Side-chain swaps in a minibinder against a bacterial DUF5666 protein

The target was a bacterial DUF5666 domain-containing protein.

Target sequence: MASIRKITLTAAIAAAALPLAAFAHHGWGWTEDEESRLSGEIVTISFGNPHMHLQVRTEEGVWTGGQIWEVDLSPPVVARRSGFGPEHAGPGDQVSLTGHRARDHDVRGFKAETITVRGRTFDVYPQRPKSLDPE

Starting minibinder sequence: MESFREYLEKMTAESLAEFVKENFNMSLQDLEDMGIKGDAFEVVAFFYLEEYGYVLSDEEYDENYELFEEIVKERIAEVA

A model of the two together, with the target as the first chain:
Amino acid sequence: MASIRKITLTAAIAAAALPLAAFAHHGWGWTEDEESRLSGEIVTISFGNPHMHLQVRTEEGVWTGGQIWEVDLSPPVVARRSGFGPEHAGPGDQVSLTGHRARDHDVRGFKAETITVRGRTFDVYPQRPKSLDPE
Amino acid sequence: MESFREYLEKMTAESLAEFVKENFNMSLQDLEDMGIKGDAFEVVAFFYLEEYGYVLSDEEYDENYELFEEIVKERIAEVA
């Protein structure tokens, strides 16, 4: 009952046709305090303002593999200063991320602090404290 | 060096508007209306790191994000 009401309320709030996780999750308050890892295949990627965004298809795992995750990255100006940009990643690439997943585990949202793709690792939030090493 | 709180508090309506125009190509009111103050905060925190070499703790991050939201609202109200 409670989870059904949460899902219904969340869906009703997301009236702007944006991905529900992306619309409802600004800042870092919607994410868990602990860092975690997320990896998979890039389905879509955008490099635009106000921040970059990925859709990642995950493999098998605790989180029901083969699922599409909505991943927020940093604003382009921060990411480009760390070296990351359109020449480094595209749809079909395998990606490994460190960052913070949504506190609400019914939501497949992740806010990434590092991205590893095509054998290179980019710290796209150098101003944030980190505890996990990128893979 | 000035604290991150001092760094935020010294931003005027004019300097904040210029910052938003330079980094997001929009007005300060647009930033508020689109609900993306979080992204603007990240850019401010990044520039502070570049200038002073200081990474905020988790607690400082949360506290100063709330302050930044209040500053944006106040600076908009000052020019309304």
């Amino acid at each position: 009952m409670a989870s059904i009401r949460k899902i219904t309320l969340t869906a009703a709030i997301a009236a702007a046709a944006l991905p529900l996780a992306a619309f409802a999750h600004h800042g870092w308050g919607w994410t868990e305090d602990e860092e975690s890892r997320l990896s998979g295949e890039i389905v879509t990627i955008s490099f635009g303002n106000p921040h970059m965004h990925l859709q990642v298809r995950t493999e098998e795992g605790v989180w029901t593999g083969g699922q599409i995750w909505e991943v927020d990255l940093s604003p382009p100006v921060v990411a480009r200063r760390s070296g990351f940009g359109p020449e480094h990643a595209g749809p079909g690439d395998q990606v490994s991320l460190t960052g913070h997943r949504a506190r609400d585990h019914d939501v497949r949202g992740f806010k990434a602090e590092t991205i590893t793709v095509r054998g290179r690792t980019f710290d796209v939030y150098p101003q944030r404290p980190k505890s996990l090493d990128p893979e | 060096m000035e604290s991150f709180r001092e760094y935020l508090e010294k931003m005027t309506a004019e300097s904040l508007a210029e910052f938003v125009k330079e980094n997001f190509n929009m007005s300060l009111q647009d930033l508020e209306d689109m609900g993306i103050k979080g992204d603007a905060f990240e850019v401010v925190a990044f520039f502070y790191l570049e200038e002073y070499g200081y990474v905020l703790s988790d607690e400082e991050y949360d506290e100063n994000y709330e302050l930044f939201e209040e500053i944006v609202k106040e600076r908009i109200a000052e020019v309304a």

All structures and binding effects described here came from computational predictions of the complex, and none was measured.

The first mutant carried A45T, in the binder's fourth helix, where alanine had rested against target Q127. It was predicted to bind far more weakly than the starting design, which remained the reference. It could not be placed reliably on the target, so its contacts were unknown. Threonine is larger and less suited to a helix, and either property may have mattered.

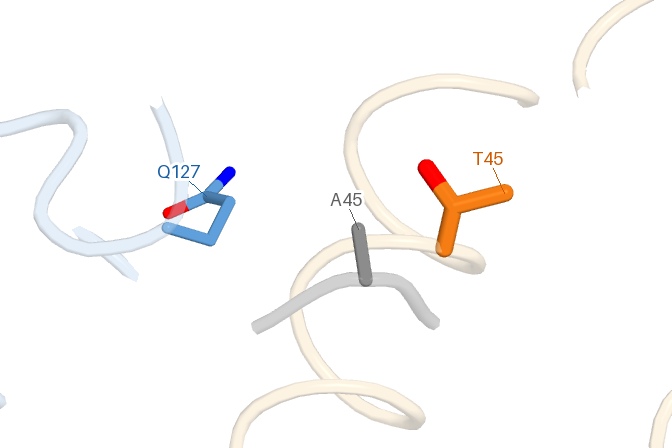
A45T overlaid on the reference pose near target Q127, with the old side chain in gray, the new one in orange and the target in blue. Here and below, any dashes link polar atoms that lie close in one sampled model; the text goes by what most predictions agree on, which may be fewer bonds.

V43L lengthened a side chain on the same helix that had nestled against target P75 and V77. The swap was predicted to be strongly deleterious, and no dependable binding arrangement emerged. Since both side chains are hydrophobic, size or shape was the likelier problem.

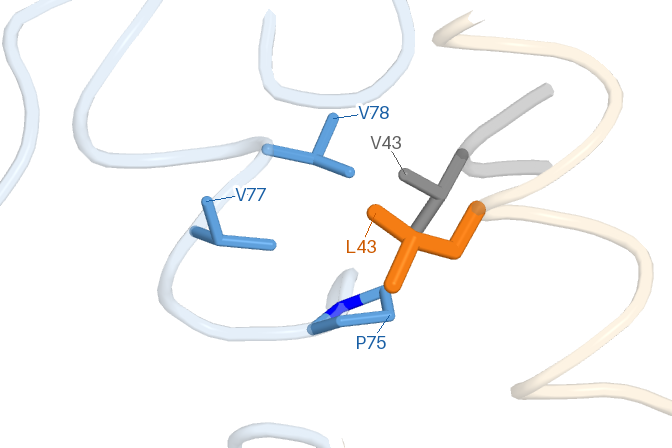
V43L beside target P75, V77 and V78.

E50Y put an aromatic ring where the binder's glutamate had formed a salt bridge with target R81. Weaker binding was predicted, with the binder's position left uncertain. Tyrosine can lie against arginine, but it probably could not make up for the missing negative charge.

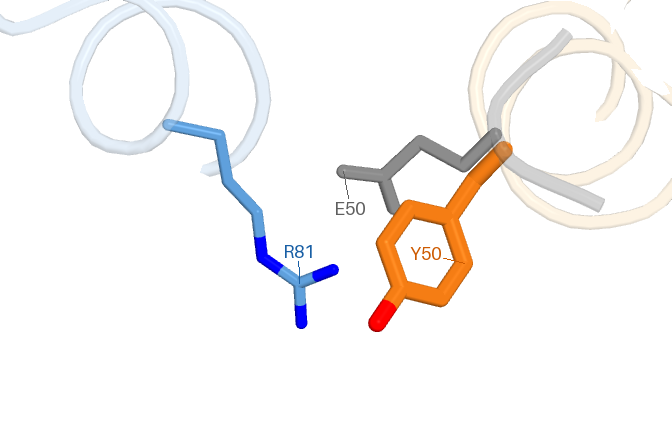
E50Y beside target R81.

L49G removed a fourth-helix side chain that had lain against target P126 and Q127. This was predicted to be roughly neutral, and the reference was kept. The binder shifted, leaving glycine only grazing Q127. Binder E42 lost its hydrogen bonds to Q127, and A45 lost its contact there. In exchange, binder F24 and F46 gained backbone hydrogen bonds to target N49 and Q127, respectively, and binder V55 settled against Q127. The gains may have offset the losses.

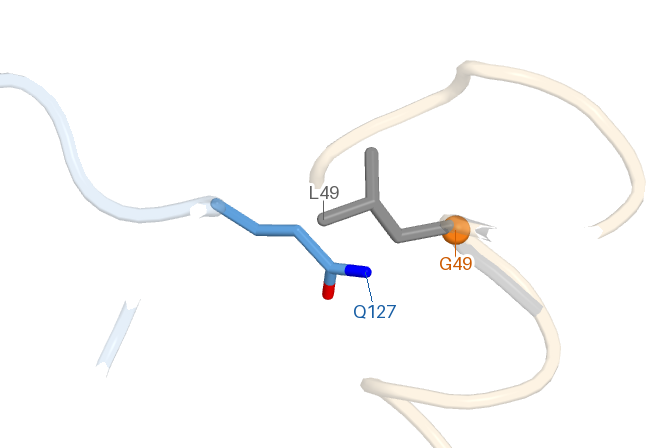
L49G near target Q127, with the earlier binder overlaid on the new pose.

E42L replaced a fourth-helix glutamate that had hydrogen-bonded to target W28 and Q127, made a backbone hydrogen bond with Q127 and leaned on Y125. The mutant was predicted to bind much more weakly and gave no trustworthy complex. A leucine side chain cannot form hydrogen bonds, which suggested that this site needed a polar group despite its aromatic neighbors.

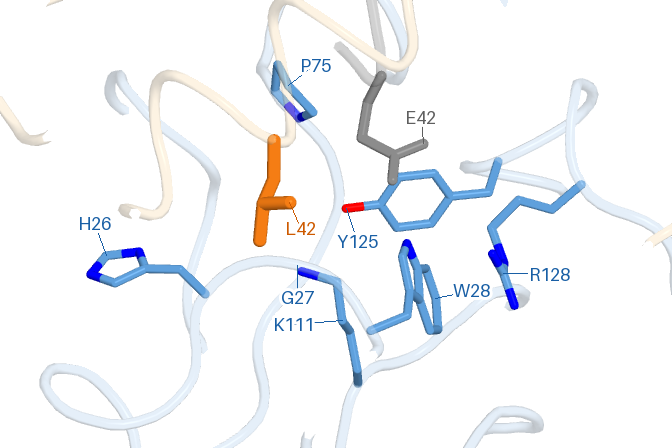
E42L overlaid on the reference pose, among target residues including W28, K111, Y125 and R128.

E42F+V43F+D58G put phenylalanines at the binder positions facing target W28, Y125 and Q127 and target P75 and V77. It also removed a fifth-helix aspartate that had brushed target P129. The combination was predicted to be strongly deleterious, and its placement was unresolved. Lost hydrogen bonding, crowding and a helix loosened by glycine were all plausible causes.

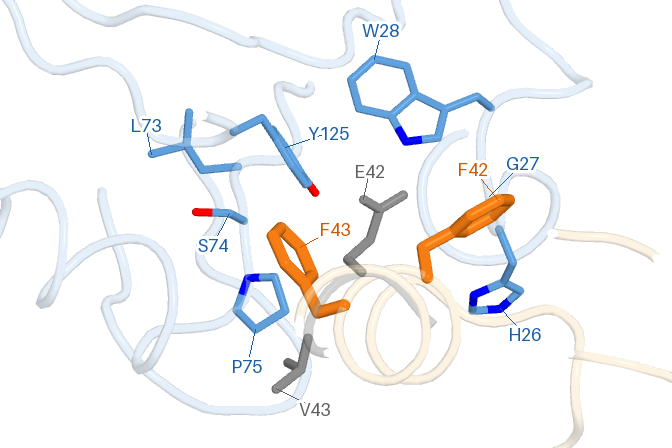
E42F+V43F overlaid on the reference pose, near target residues including W28, P75 and Y125.

In D39S+V43I+Y61T, the original aspartate had contacted target P50 and hydrogen-bonded to H51, the valine had met P75 and V77, and the tyrosine had lain against R128. This mutant was predicted to bind more weakly, with no reliable geometry to inspect. Serine may have been too short to reach H51, or isoleucine too large for the valine's space, but the effects could not be separated.

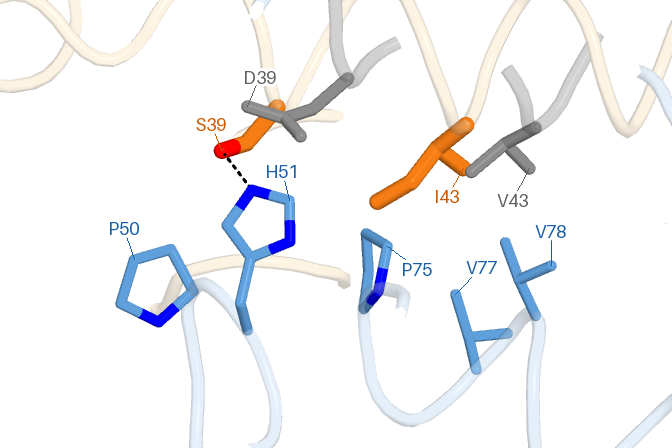
D39S+V43I beside target P50, H51, P75, V77 and V78.

Y7I+V55I+Y61R changed a first-helix tyrosine with no consistent target contact, a loop valine against target P129, and the fifth-helix tyrosine against target R128. Much weaker binding was predicted, and the binder found no convincing position. Placing an arginine beside R128 could have caused repulsion, although the other swaps might have disturbed the loop or the fold.

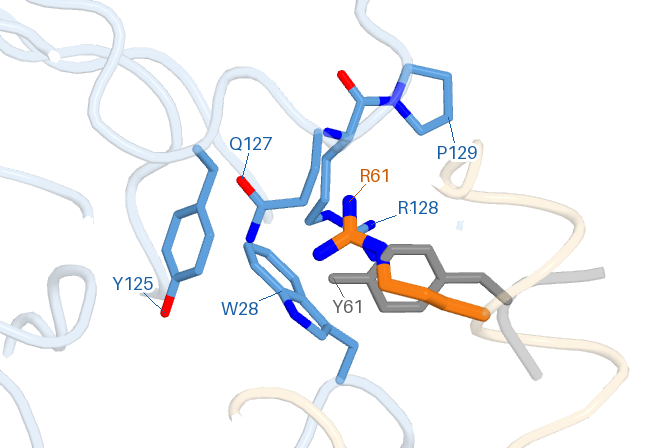
Y61R overlaid on the reference pose near target W28, Y125, Q127, R128 and P129.

G35A+D39S+L56K altered the binder's hydrogen-bond partner for target H51 along with two loop residues. Binder G35 had skimmed target H26, and binder L56 had skimmed target Q127 and P129. Together the swaps were predicted to be highly deleterious, and the new contacts could not be established. D39S had now appeared in two weakened mutants, which hinted that the aspartate mattered without isolating it.

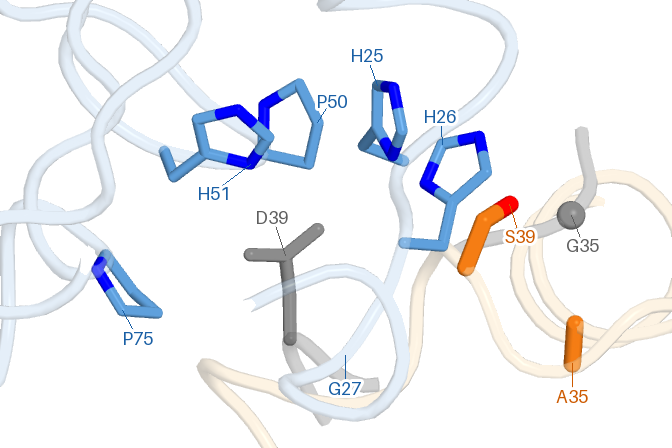
G35A+D39S overlaid on the reference pose, near target residues including H26, P50 and H51.

E42V+F46E+V55E replaced the glutamate bonded to target W28 and Q127, the phenylalanine spanning target V78, R81, P126 and Q127, and the valine on target P129. The mutant was predicted to bind far more weakly and could not be positioned with confidence. Making a polar contact hydrophobic while charging hydrophobic ones probably mismatched the surfaces.

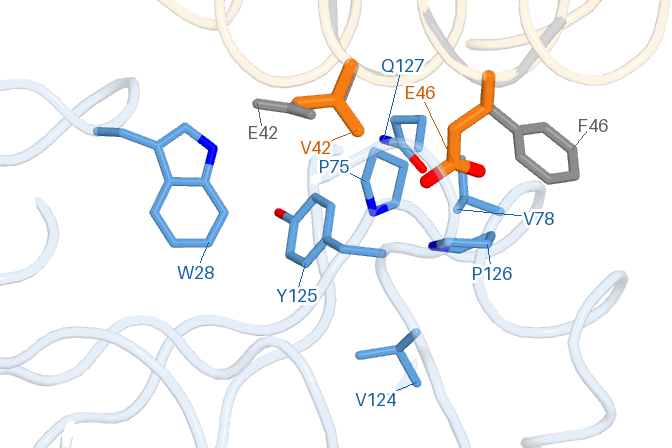
E42V+F46E overlaid on the reference pose, near target residues including W28, V78, P126 and Q127.

F24Q exchanged a ring in the binder's second helix, which had sat against target P50, for a polar amide. A large loss of binding was predicted, and the complex was poorly defined. Aromatic rings fit well against proline, and flexible glutamine likely offered a poorer surface.

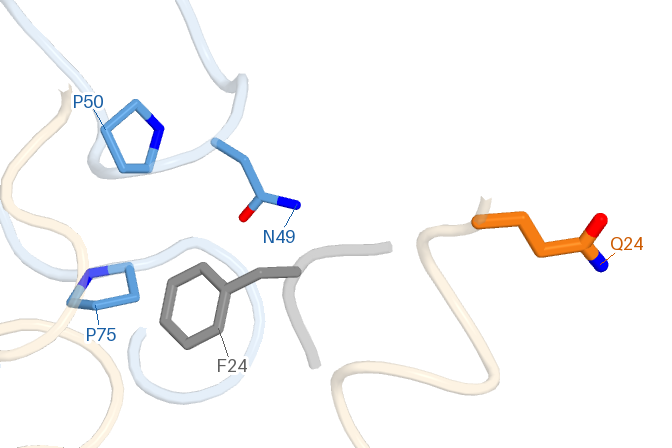
F24Q overlaid on the reference pose near target N49, P50 and P75.

E42Y+F46T+F47D changed the binder's partner for target W28, the ring between target V78 and P126, and a neighboring phenylalanine without a persistent target contact. The set was predicted to be strongly deleterious, and no credible binding mode appeared. Beyond the likely loss of direct contacts, aspartate at position 47 may have destabilized the binder itself.

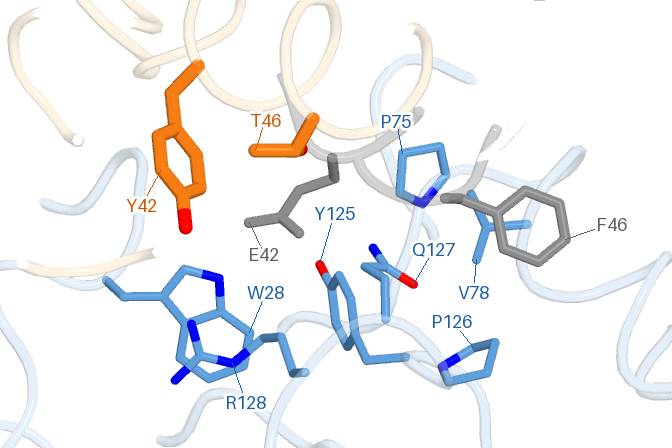
E42Y+F46T overlaid on the reference pose, near target residues including W28, V78, Y125 and Q127.

Y61S trimmed the fifth-helix tyrosine that had rested on target R128. This mutant was predicted to bind far more tightly and became the reference. Serine made no lasting target contact, but binder E42 gained a salt bridge with R128, and binder F24 gained a backbone hydrogen bond to target N49. The benefit therefore seemed indirect: removing the ring may have freed R128 and let the binder seat better. The earlier threonine and arginine at this position had come with other swaps, so neither was a clean comparison.

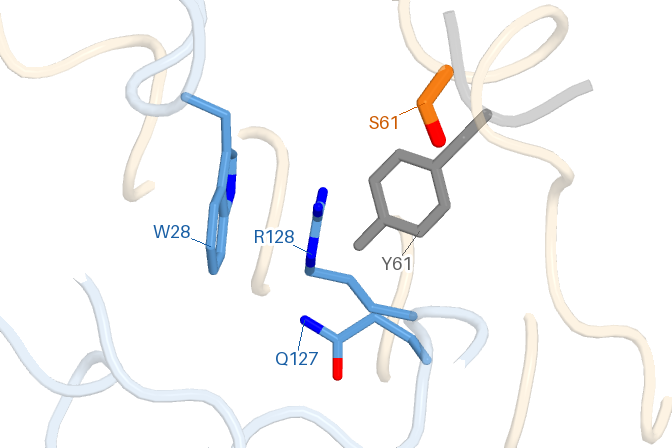
Y61S near target W28, Q127 and R128.

With S61 in place, D39V+F46V+F47D replaced the aspartate at target P50 and H51, the ring reaching from target V78 to Q127, and a phenylalanine that now lightly touched target V77 and R81. Binding was predicted to be much weaker than in the new reference, and the binder's placement was unreliable. Valine could presumably reproduce neither the aspartate's hydrogen bond nor the ring's reach, though no single swap could be blamed.

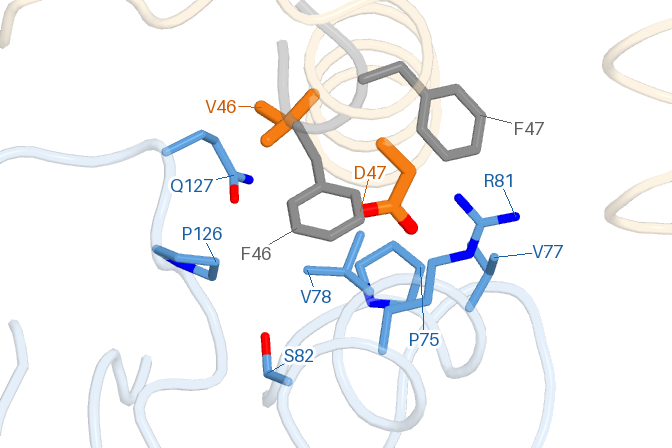
F46V+F47D overlaid on the reference pose, near target residues including V77, V78, R81 and P126.

M34E+E42D+L49Y changed a third-helix methionine with no regular target contact, the glutamate engaging target W28, Y125, Q127 and R128, and the leucine on target P126 and Q127. The mutant was predicted to bind more tightly, and all three swaps joined Y61S in the reference. Binder D42 kept the hydrogen bond to W28, the contact with Y125 and the backbone hydrogen bond with Q127, while giving up the side-chain bond to Q127 and the R128 salt bridge. Binder Y49 covered P126 and Q127, E34 made no steady contact, and A45 no longer met Q127. These contacts did not explain the gain, but they suggested that a shorter acid sufficed and that the R128 bridge was dispensable.

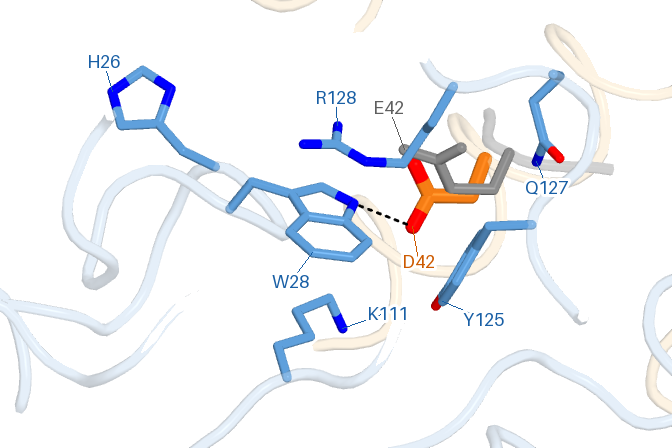
E42D among target H26, W28, K111, Y125, Q127 and R128.

F46D, made on this reference, put a small acid in place of the ring contacting target V78, R81, P126 and Q127. It was predicted to be strongly deleterious and was not kept. The aspartate still met V78 and formed a salt bridge with R81, but no longer reached P126 or Q127. Binder F24 lost its contact with target P75, and the backbone hydrogen bond to target N49 passed from F24 to binder N23. Binder D42 gained a hydrogen bond to target Y125, and binder E50 pressed against R81. The added polar bonds apparently could not replace the ring's broad coverage.

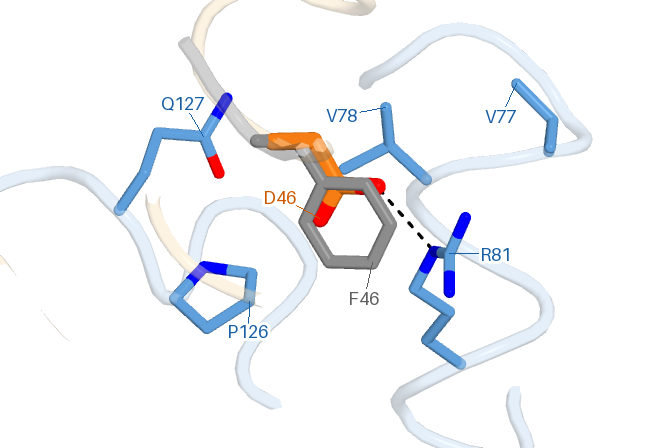
F46D beside target V77, V78, R81, P126 and Q127.

L56V shortened a binder loop residue that had only glanced off target Q127 and P129. The mutant was predicted to bind far more weakly, so the reference stood. Valine made the same faint contacts, which left the result unexplained locally. Farther away, binder F24 again lost target P75 and ceded the N49 bond to binder N23, while binder D42 gained a salt bridge to target K111 and a hydrogen bond to Y125. Leucine may have supported the binder's internal packing and hence its seating.

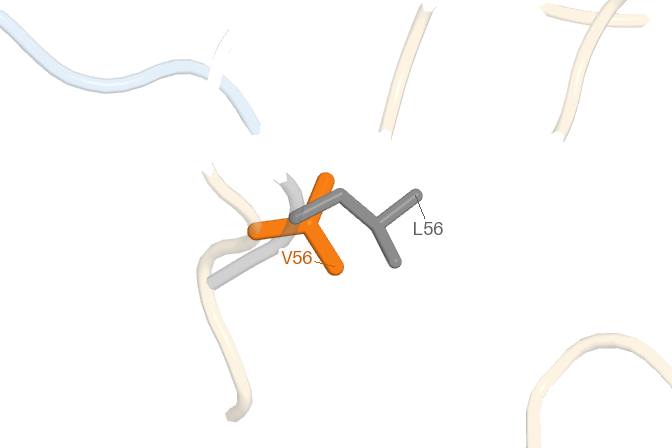
L56V, with no target residue near enough to be drawn.

The best design overall was M34E+E42D+L49Y+Y61S. It was predicted to bind far more tightly than the starting design, and its interface was modelled with confidence.

Final sequence: MESFREYLEKMTAESLAEFVKENFNMSLQDLEDEGIKGDAFDVVAFFYYEEYGYVLSDEESDENYELFEEIVKERIAEVA

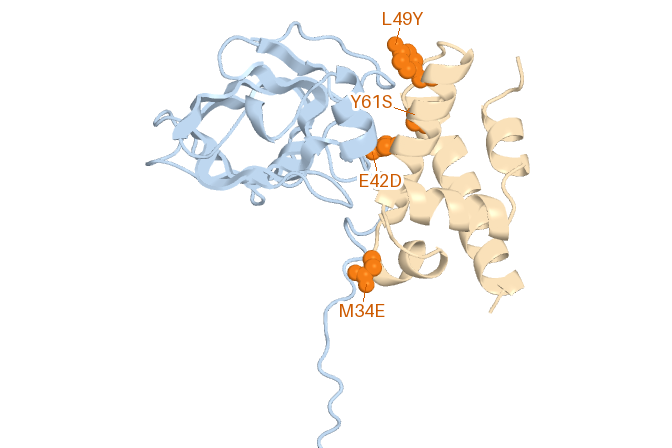
The final complex, with the target in pale blue, the binder in pale orange and the side chains of M34E+E42D+L49Y+Y61S as orange spheres.

The predictions favored an interface built around the binder's fourth helix. That meant an acid at position 42 to hydrogen-bond with target W28, a compact valine at 43 against target P75 and V77, and a small alanine at 45. It also meant phenylalanine at 46 spanning target V78, R81, P126 and Q127, and glutamate at 50 paired with target R81. Aspartate at 39, facing target H51, was supported only by combined swaps. Position 49 was more forgiving, tolerating glycine and carrying tyrosine in the best design.

Outside that helix, the predictions favored phenylalanine at binder position 24 against target N49, P50 and P75, leucine at 56, and a small serine at 61. Binder I36 on target P50, V55 on target Q127 through P129, and Y65 on target H26 completed the interface, though none was tested alone. The changes to avoid were hydrophobic residues at 42, extra bulk at 43 or 45, loss of the charge at 50, and polar replacements for the rings at 24 and 46, even where a new salt bridge formed.